Shaping a helical minibinder against a beta/gamma crystallin domain protein

The starting design is a 68-residue minibinder that lays two helices across the strands and adjoining loops of its target, a Streptomyces killer toxin-like beta/gamma crystallin domain-containing protein from Nonomuraea.

The target sequence, possibly one domain of the protein: MRKRSATLAAAAFALGFTGLTATPALAIDNVVCRDGAGFTEIHNEKRHCFANAGSADVYIADVYKINAGNNNITIIYGEYPNQNHNFKSIQINKWGEETFNPRIFVQDVIIK

The starting binder sequence: QPPARSASDAARDAEENRADYQELRSLLSQIRQLLAGGAGDTPEFDRTEENLLRLIRRVEERNKARAQ

Here is the predicted structure of the unmutated complex.
């Protein structure tokens, strides 16, 4: 068993990453909306756009429409803000659109 | 309107709601970590997402039962 050798090899890989790109992996971001970019969009009186895989607590009220964009997404939502007991989910496939009447409170978005 | 639930029932409901919400937050944290690590195509992610959706289904059914 060569645990000391394996440990040193792992450290060398860490140095290699520092020397090559050093950019962290992209994470879900609330981004400036751009038509044709394939962002997930959550619409109330404003257009809220999200890019990259990940999960974000968004807490967006009065949502009437969600476009998945170029993403398969899961939305966790309820009817009212601050309901820790009444949450629902919907999965929306790539380029899918869902509309909501009455409007919903979107708590979390998961981009896969 | 259905009769009011007892104070003991309301306290139990509140405890269940808090536990479910904490489980929701825990599962979302796990999903966030898995996706940030690039593990979205793993059996671990699939199981965690299944647990999340199952939790949400259970909460929906329990809320429906409580409204009766």
């Amino acid at each position: 068993m060569r645990k000391r050798s394996a440990t040193l090899a792992a450290a060398a890989f860490a140095l290699g990453f520092t020397g090559l790109t050093a950019t962290p992996a992209l994470a879900i971001d609330n981004v400036v909306c751009r038509d044709g970019a394939g962002f997930t969009e959550i619409h109330n009186e404003k257009r809220h756009c999200f890019a990259n895989a990940g999960s974000a607590d968004v807490y967006i009220a009065d949502v009437y429409k969600i476009n998945a964009g170029n993403n398969n997404i899961t939305i966790i939502y309820g009817e009212y803000p601050n309901q820790n007991h009444n949450f629902k989910s919907i999965q929306i496939n790539k380029w899918g659109e869902e509309t909501f009447n009455p409007r919903i409170f979107v708590q979390d978005v998961i981009i896969k | 309107q259905p009769p009011a639930r007892s104070a003991s029932d309301a306290a139990r409901d509140a405890e269940e709601n808090r536990a479910d919400y904490q489980e929701l937050r825990s599962l979302l944290s796990q999903i966030r970590q898995l996706l940030a690590g690039g593990a979205g195509d793993t059996p671990e992610f699939d199981r965690t997402e299944e647990n999340l959706l199952r939790l949400i289904r259970r909460v929906e059914e329990r809320n429906k039962a409580r409204a009766q």

On helix 1, binder Leu24, Leu28 and Ile31 cover a hydrophobic patch formed by target Ile76, Phe87 and Ile110, while binder Arg25 and Arg32 meet an acidic patch formed by target Asp57 and Asp108. Helix 2 runs from target Lys112, past Phe87, to His85. All structures and changes in binding described here are computed predictions, not measurements. Each trial is compared with the parent, the best design so far, and every mutation is in the binder.

Trial 1 makes p.Phe45Tyr on helix 2, where the phenylalanine rests against target Lys112. The modelled interface improves, and the variant becomes the parent. Tyrosine keeps the contact, while the lysine's salt bridge passes from binder Glu49 to Asp46. Binder Glu49 also loses its hydrogen bond to target Thr74, and binder Leu52 leaves target Ile76. A more polar ring may suit this charged neighbourhood.

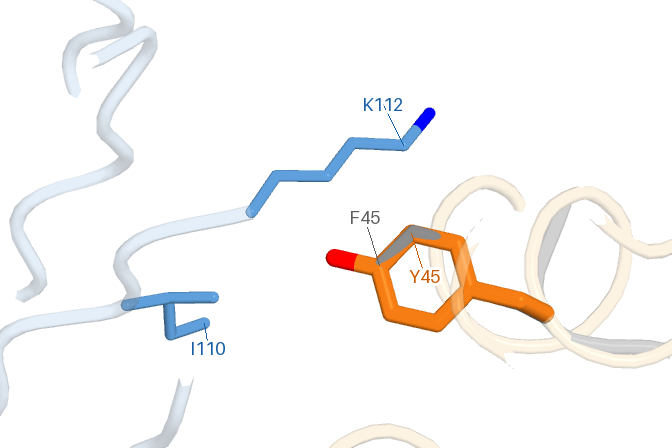
The p.Phe45Tyr site with target Ile110 and Lys112, showing the old side chain in gray, the new one in orange and target residues in blue. Only one of the repeated predictions is pictured each time, with dashes for its possible hydrogen bonds; the description keeps to bonds found in a majority of the models.

Trial 2 introduces p.Ala7Pro early in helix 1, at an alanine with no lasting target contact. It ranks about the same, and the parent stays. Proline makes no lasting contact either. It usually disrupts helices, but this one probably lies too far from the interface to matter.

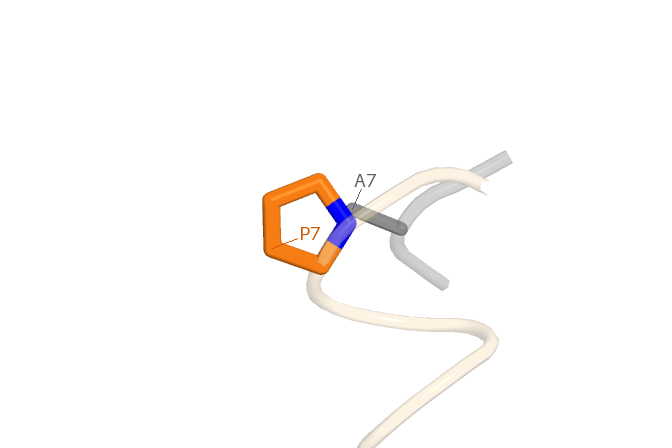
The p.Ala7Pro site, with no target residue near enough to draw.

In trial 3, p.Ile56Val shortens a helix 2 side chain lying against target Phe87, Lys88 and Ser89. The variant is expected to be a stronger binder and is carried forward. Valine keeps those partners, and binder Leu52 regains target Ile76. Removing a methyl group may let the helix settle more comfortably on the strands.

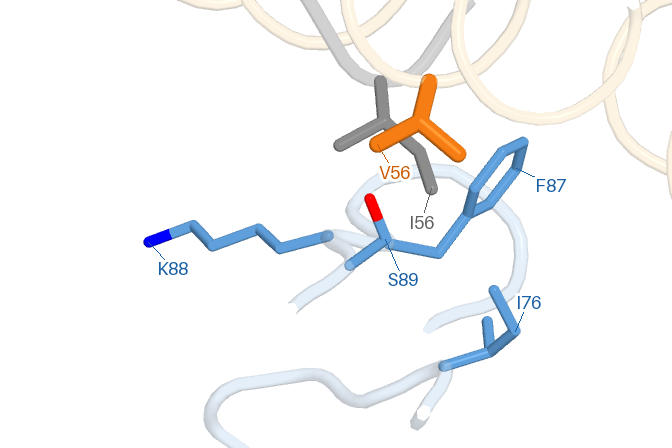
The p.Ile56Val site with target Ile76, Phe87, Lys88 and Ser89.

Trial 4, p.Asn63Phe, replaces a helix 2 asparagine that hydrogen-bonds to target Asn86 and the backbone of target His85. It ranks far worse and is dropped. The binder can no longer be placed reliably, so its new contacts are unknown. Phenylalanine cannot make the amide's hydrogen bonds, which may be costly in this particular parent.

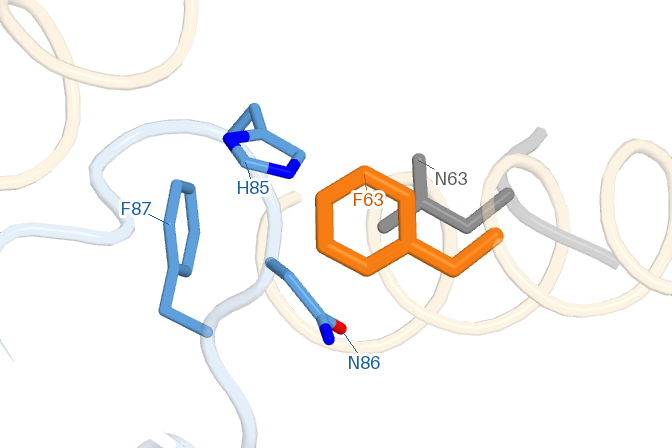
The p.Asn63Phe variant laid onto the parent's pose, with target His85, Asn86 and Phe87.

Trial 5 makes p.Asn17Asp on helix 1, where the asparagine touches target His85. The mutation is predicted to be tolerated, with no clear gain, and is not kept. Aspartate has nearly the same shape and holds the same contact, so its charge apparently adds little alone.

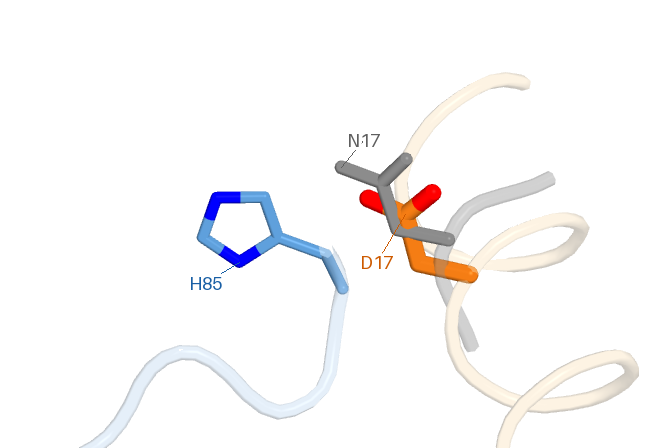
The p.Asn17Asp site beside target His85.

Trial 6 makes the opposite exchange a turn further along, p.Asp20Asn, at a residue that only grazes target Phe87. The ranking hardly moves, and the parent stands. Asparagine lies more fully against the ring, but binder Asn63 loses its hydrogen bond to the backbone of target His85. The gain and loss may cancel.

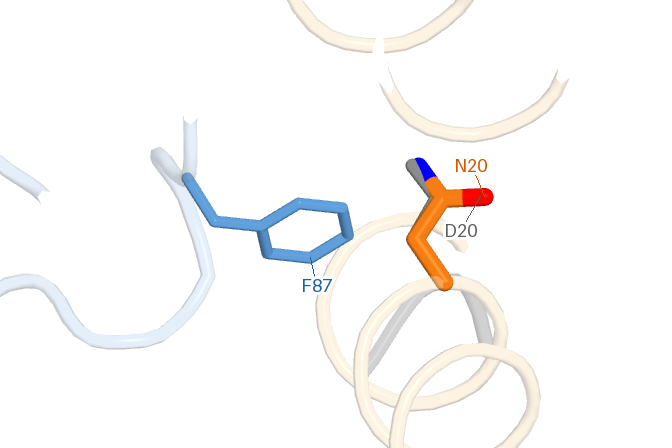
The p.Asp20Asn site beside target Phe87.

Trial 7 combines p.Tyr21Lys/p.Leu35Tyr/p.Val59Lys/p.Asn63Tyr. In the parent, Tyr21 touches target Asn84, Leu35 touches target Gly54, Val59 rests on target Phe87, and Asn63 bonds to target His85 and Asn86. The set is predicted to be severely damaging and is discarded. No dependable bound arrangement emerges. Putting a lysine against target Phe87 is one plausible cost, but no single mutation can be blamed.

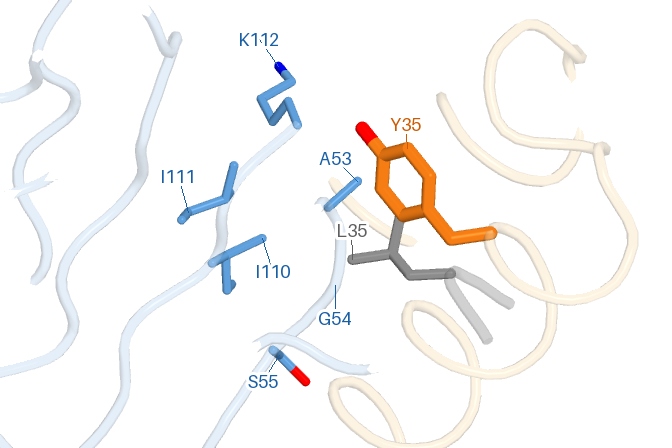
The p.Leu35Tyr site with target Ala53 to Ser55 and Ile110 to Lys112.

Trial 8 reverses a charge on helix 1 with p.Arg18Glu, where the arginine has no consistent target partner. Predicted binding is essentially unchanged, so the parent remains. Glutamate gains a hydrogen bond to target Asn84. Such a bond at the rim probably competes with water and yields little net benefit.

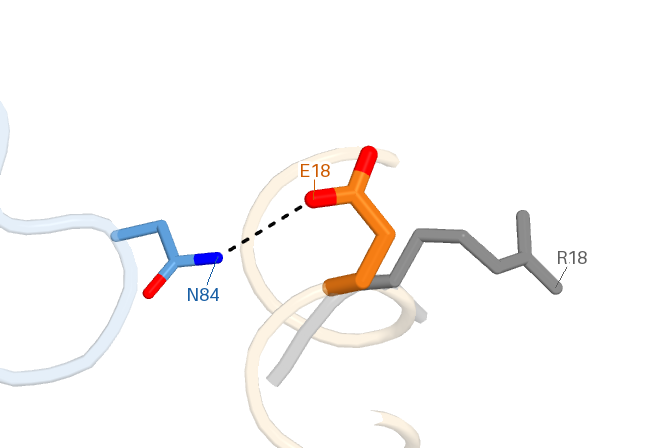
The p.Arg18Glu site beside target Asn84.

In trial 9, p.Arg32Lys alters a helix 1 arginine that lies against target Ser55, hydrogen-bonds to its backbone and forms a salt bridge with target Asp57. The variant ranks level with the parent and is not adopted. Lysine retains only the packing against the serine, suggesting that the arginine's polar contacts are dispensable here.

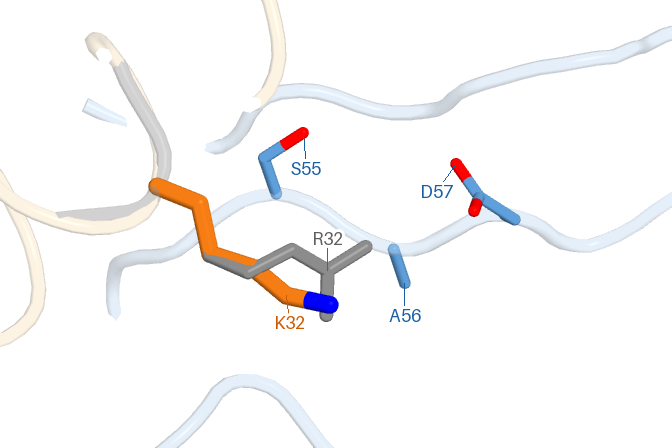
The p.Arg32Lys site with target Ser55, Ala56 and Asp57.

Trial 10 makes p.Leu34Tyr/p.Leu35Tyr/p.Leu52Ile/p.Leu55Arg. Binder Leu34 has no regular partner, while Leu35, Leu52 and Leu55 touch target Gly54, Ile76 and Phe87 respectively. The variant is expected to be a much weaker binder and is set aside. Its placement is too uncertain to read contacts from. Like trial 7, it puts tyrosine at binder position 35 and a charge beside target Phe87. Either could be responsible, and neither is isolated.

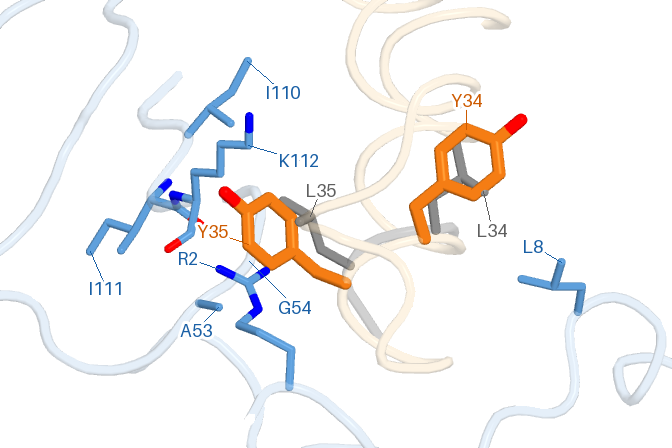
The p.Leu34Tyr/p.Leu35Tyr sites laid onto the parent's pose, with target residues including Ala53, Gly54 and Ile110.

Trial 11, p.Leu24Glu, changes a helix 1 leucine seated on target Ile76 and Phe87. The modelled interface deteriorates sharply, and the leucine stays. Glutamate still reaches target Phe87 but loses Ile76 and comes close to target Asp108. It probably pays twice, for burying a charge on a hydrophobic patch and for approaching another negative charge.

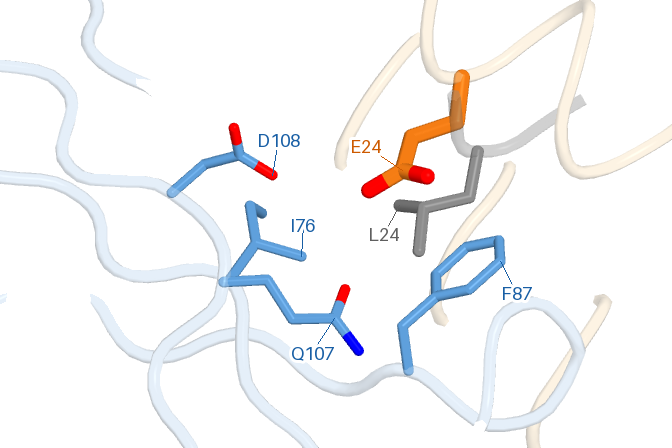
The p.Leu24Glu site with target Ile76, Phe87, Gln107 and Asp108.

Trial 12 combines p.Leu28Phe/p.Gly40Lys/p.Glu44Gln/p.Asp46Tyr. Binder Leu28 sits on target Asp108 and Ile110, and Gly40, in the binder's loop, brushes target Arg2 and Lys112. On helix 2, Glu44 has no lasting contact and Asp46 pairs with target Lys112. The set is predicted to destabilize the complex greatly and is not kept. Binder Phe28 keeps the leucine's partners and adds target Ser55 and Ala56, while binder Arg32 loses that serine. Binder Lys40 only skims target Lys112, Gln44 and Tyr46 hold no target contact, and the salt bridge returns to binder Glu49. The larger ring may crowd its neighbours, though its effect cannot be separated from the rest.

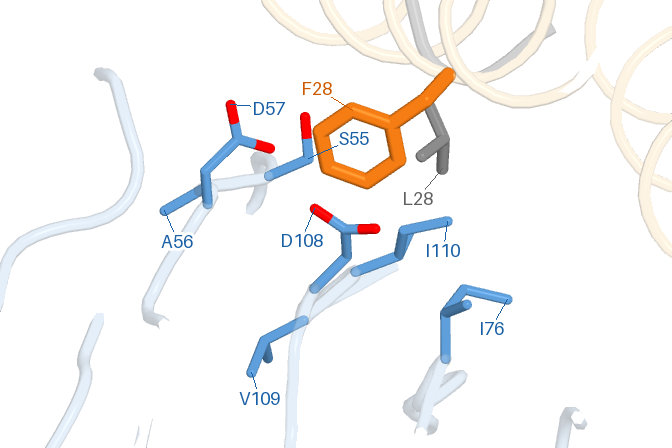
The p.Leu28Phe site with target residues including Ser55, Ala56, Asp108 and Ile110.

Trial 13 makes p.Ala39Gly in the binder's loop, where the alanine has no persistent target contact. The change is predicted to be tolerated but no better, leaving the parent in place. Glycine finds no partner either, and any added flexibility seems unimportant.

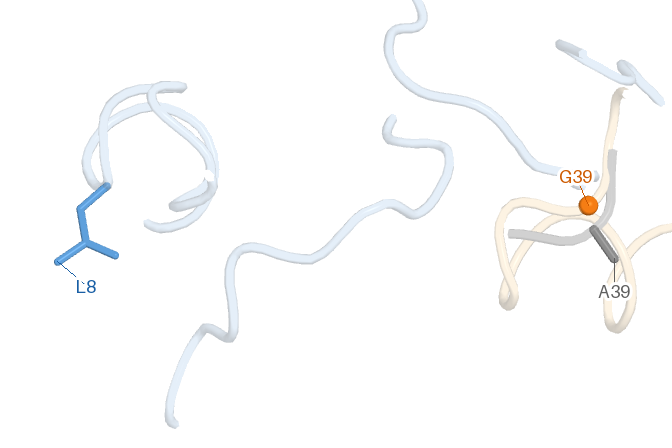
The p.Ala39Gly site with target Leu8.

In trial 14, p.Asp41Trp replaces a loop aspartate in glancing contact with target Arg2. It ranks worse and is dropped. Tryptophan forms no stable contact with the target. The contacts do little to explain this result, though a bulky hydrophobic group may suit the loop poorly.

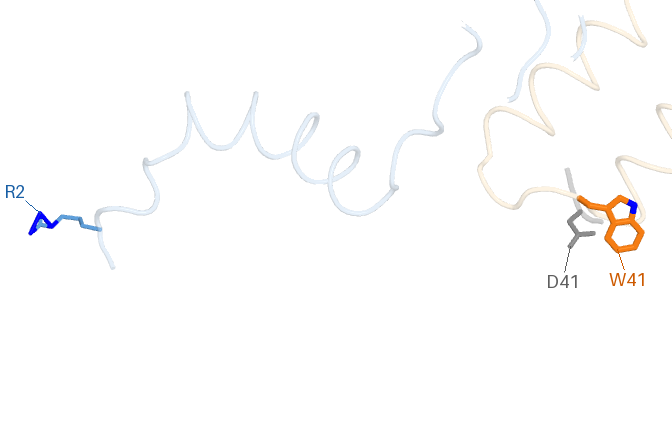
The p.Asp41Trp site with target Arg2.

Trial 15 combines p.Asn17Asp/p.Arg18Glu/p.Arg32Lys/p.Asn63Phe. In the parent, Asn17 touches target His85, Arg18 has no regular partner, Arg32 engages target Ser55 and Asp57, and Asn63 bonds to target His85 and Asn86. The combination is predicted to be advantageous and becomes the parent. Binder Asp17 touches target His85, binder Glu18 hydrogen-bonds to it, and binder Phe63 lies against both it and target Asn86. Binder Lys32 touches target Ser55 and forms a salt bridge with target Asp57. Elsewhere, binder Tyr21 gains contact with target His85, and binder Arg25 adds hydrogen bonds to target Tyr59 and Gln107.

Taken singly, three of these mutations are neutral and p.Asn63Phe ranks far worse, so their predicted effects do not simply add. Perhaps the acidic pair holds the target's His85 loop from helix 1, freeing binder position 63 to trade hydrogen bonds for packing. No variant shows which companions the phenylalanine needs.

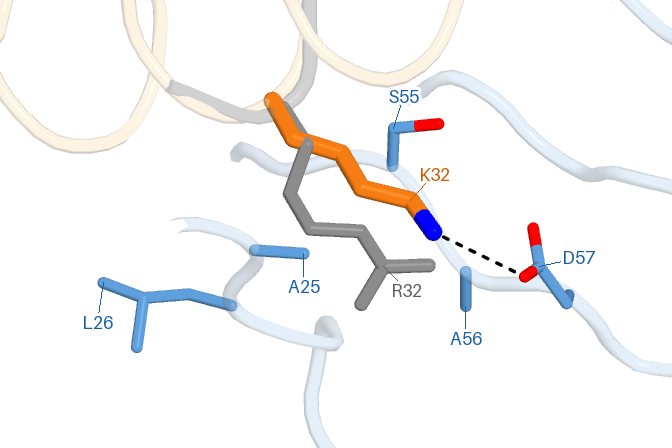
The p.Arg32Lys site with target residues including Ser55, Ala56 and Asp57.

Trial 16 makes p.Arg25Ile/p.Lys32Ala/p.Glu49Gln/p.Val59Ser. Binder Arg25 links target Asp57, Asp108, Tyr59 and Gln107, and binder Lys32 meets target Ser55 and Asp57. On helix 2, Glu49 lightly touches target Thr74 and Gln91, and Val59 rests on target Phe87. The variant ranks far worse and is discarded. Its position on the target cannot be predicted with confidence. Removing both positive charges from the acidic patch is a likely cost, as is putting serine against the ring, but their shares are unknown.

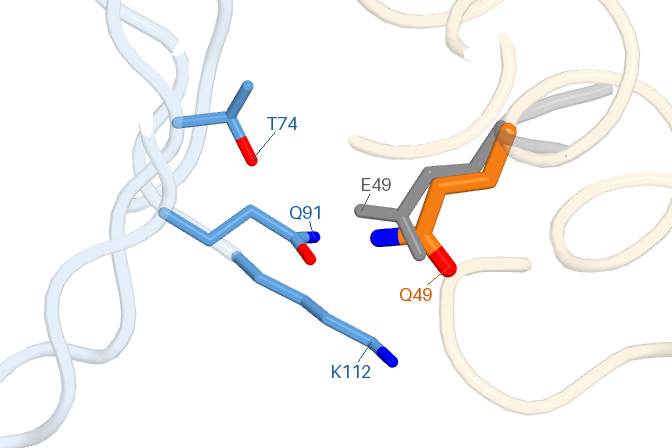
The p.Glu49Gln site laid onto the parent's pose, with target Thr74, Gln91 and Lys112.

Trial 17, p.Leu35Ile, reshapes the helix 1 side chain that covers target Gly54. The variant is expected to be a weaker binder, and leucine is retained. Isoleucine keeps the glycine and adds target Ala53, so lost contacts are not the explanation. Branching next to the backbone may fit the helix or this surface less well.

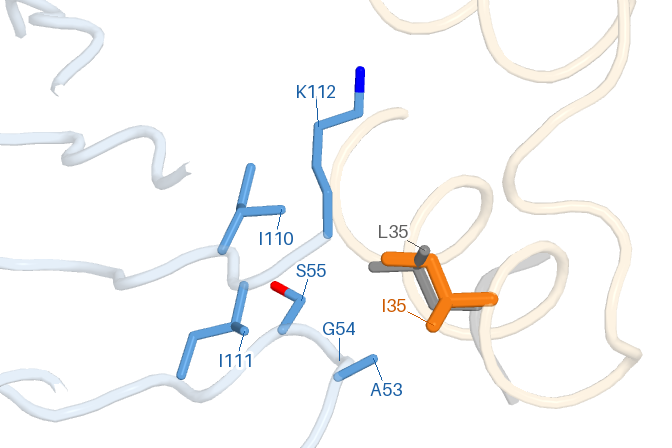
The p.Leu35Ile site with target Ala53 to Ser55 and Ile110 to Lys112.

Trial 18 makes p.Leu28Asp, at the helix 1 leucine lying on target Asp108 and Ile110. The modelled interface deteriorates, and the parent stands. Aspartate hydrogen-bonds to target Ser55 but gives up the packing and sits near target Asp57 and Asp108, while binder Arg25 loses its bond to target Gln107. Repulsion and lost hydrophobic cover probably outweigh the new bond.

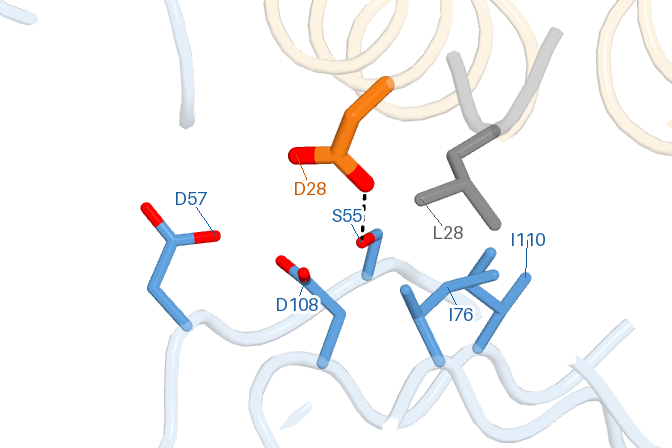
The p.Leu28Asp site with target Ser55, Asp57, Ile76, Asp108 and Ile110.

The best design overall comes from trial 15 and carries p.Asn17Asp/p.Arg18Glu/p.Arg32Lys/p.Phe45Tyr/p.Ile56Val/p.Asn63Phe. It ranks far better than the start, and its interface is predicted with confidence.

Its sequence: QPPARSASDAARDAEEDEADYQELRSLLSQIKQLLAGGAGDTPEYDRTEENLLRLVRRVEERFKARAQ

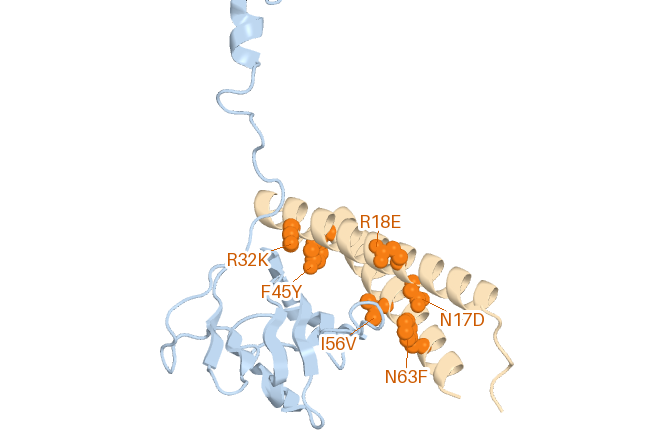
The whole final complex, with the target pale blue, the binder pale orange and side chains that differ from the start as orange spheres.

Against this target, the predictions favor an aliphatic centre, with binder Leu24, Leu28, Ile31, Leu52, Leu55, Val56 and Val59 covering target Ile76, Phe87 and Ile110. Shape matters too: valine is preferred to isoleucine at binder position 56, and leucine to isoleucine at 35. Target Asp57 and Asp108 appear best met by positive side chains, with arginine at binder position 25 and lysine or arginine at 32. At the edges, the predictions favor binder Tyr45 against target Lys112, and binder Asp17, Glu18, Tyr21 and Phe63 around target His85, with the phenylalanine supported only alongside the other trial 15 mutations.

The changes to avoid are acidic side chains at binder positions 24 and 28, tryptophan at 41, and phenylalanine introduced alone at 63. Less certainly, since the evidence comes from combined mutations, the predictions also disfavor large rings at binder positions 28 and 35, charged or polar residues at 55 and 59, and loss of the positive charges that face the target's acidic patch.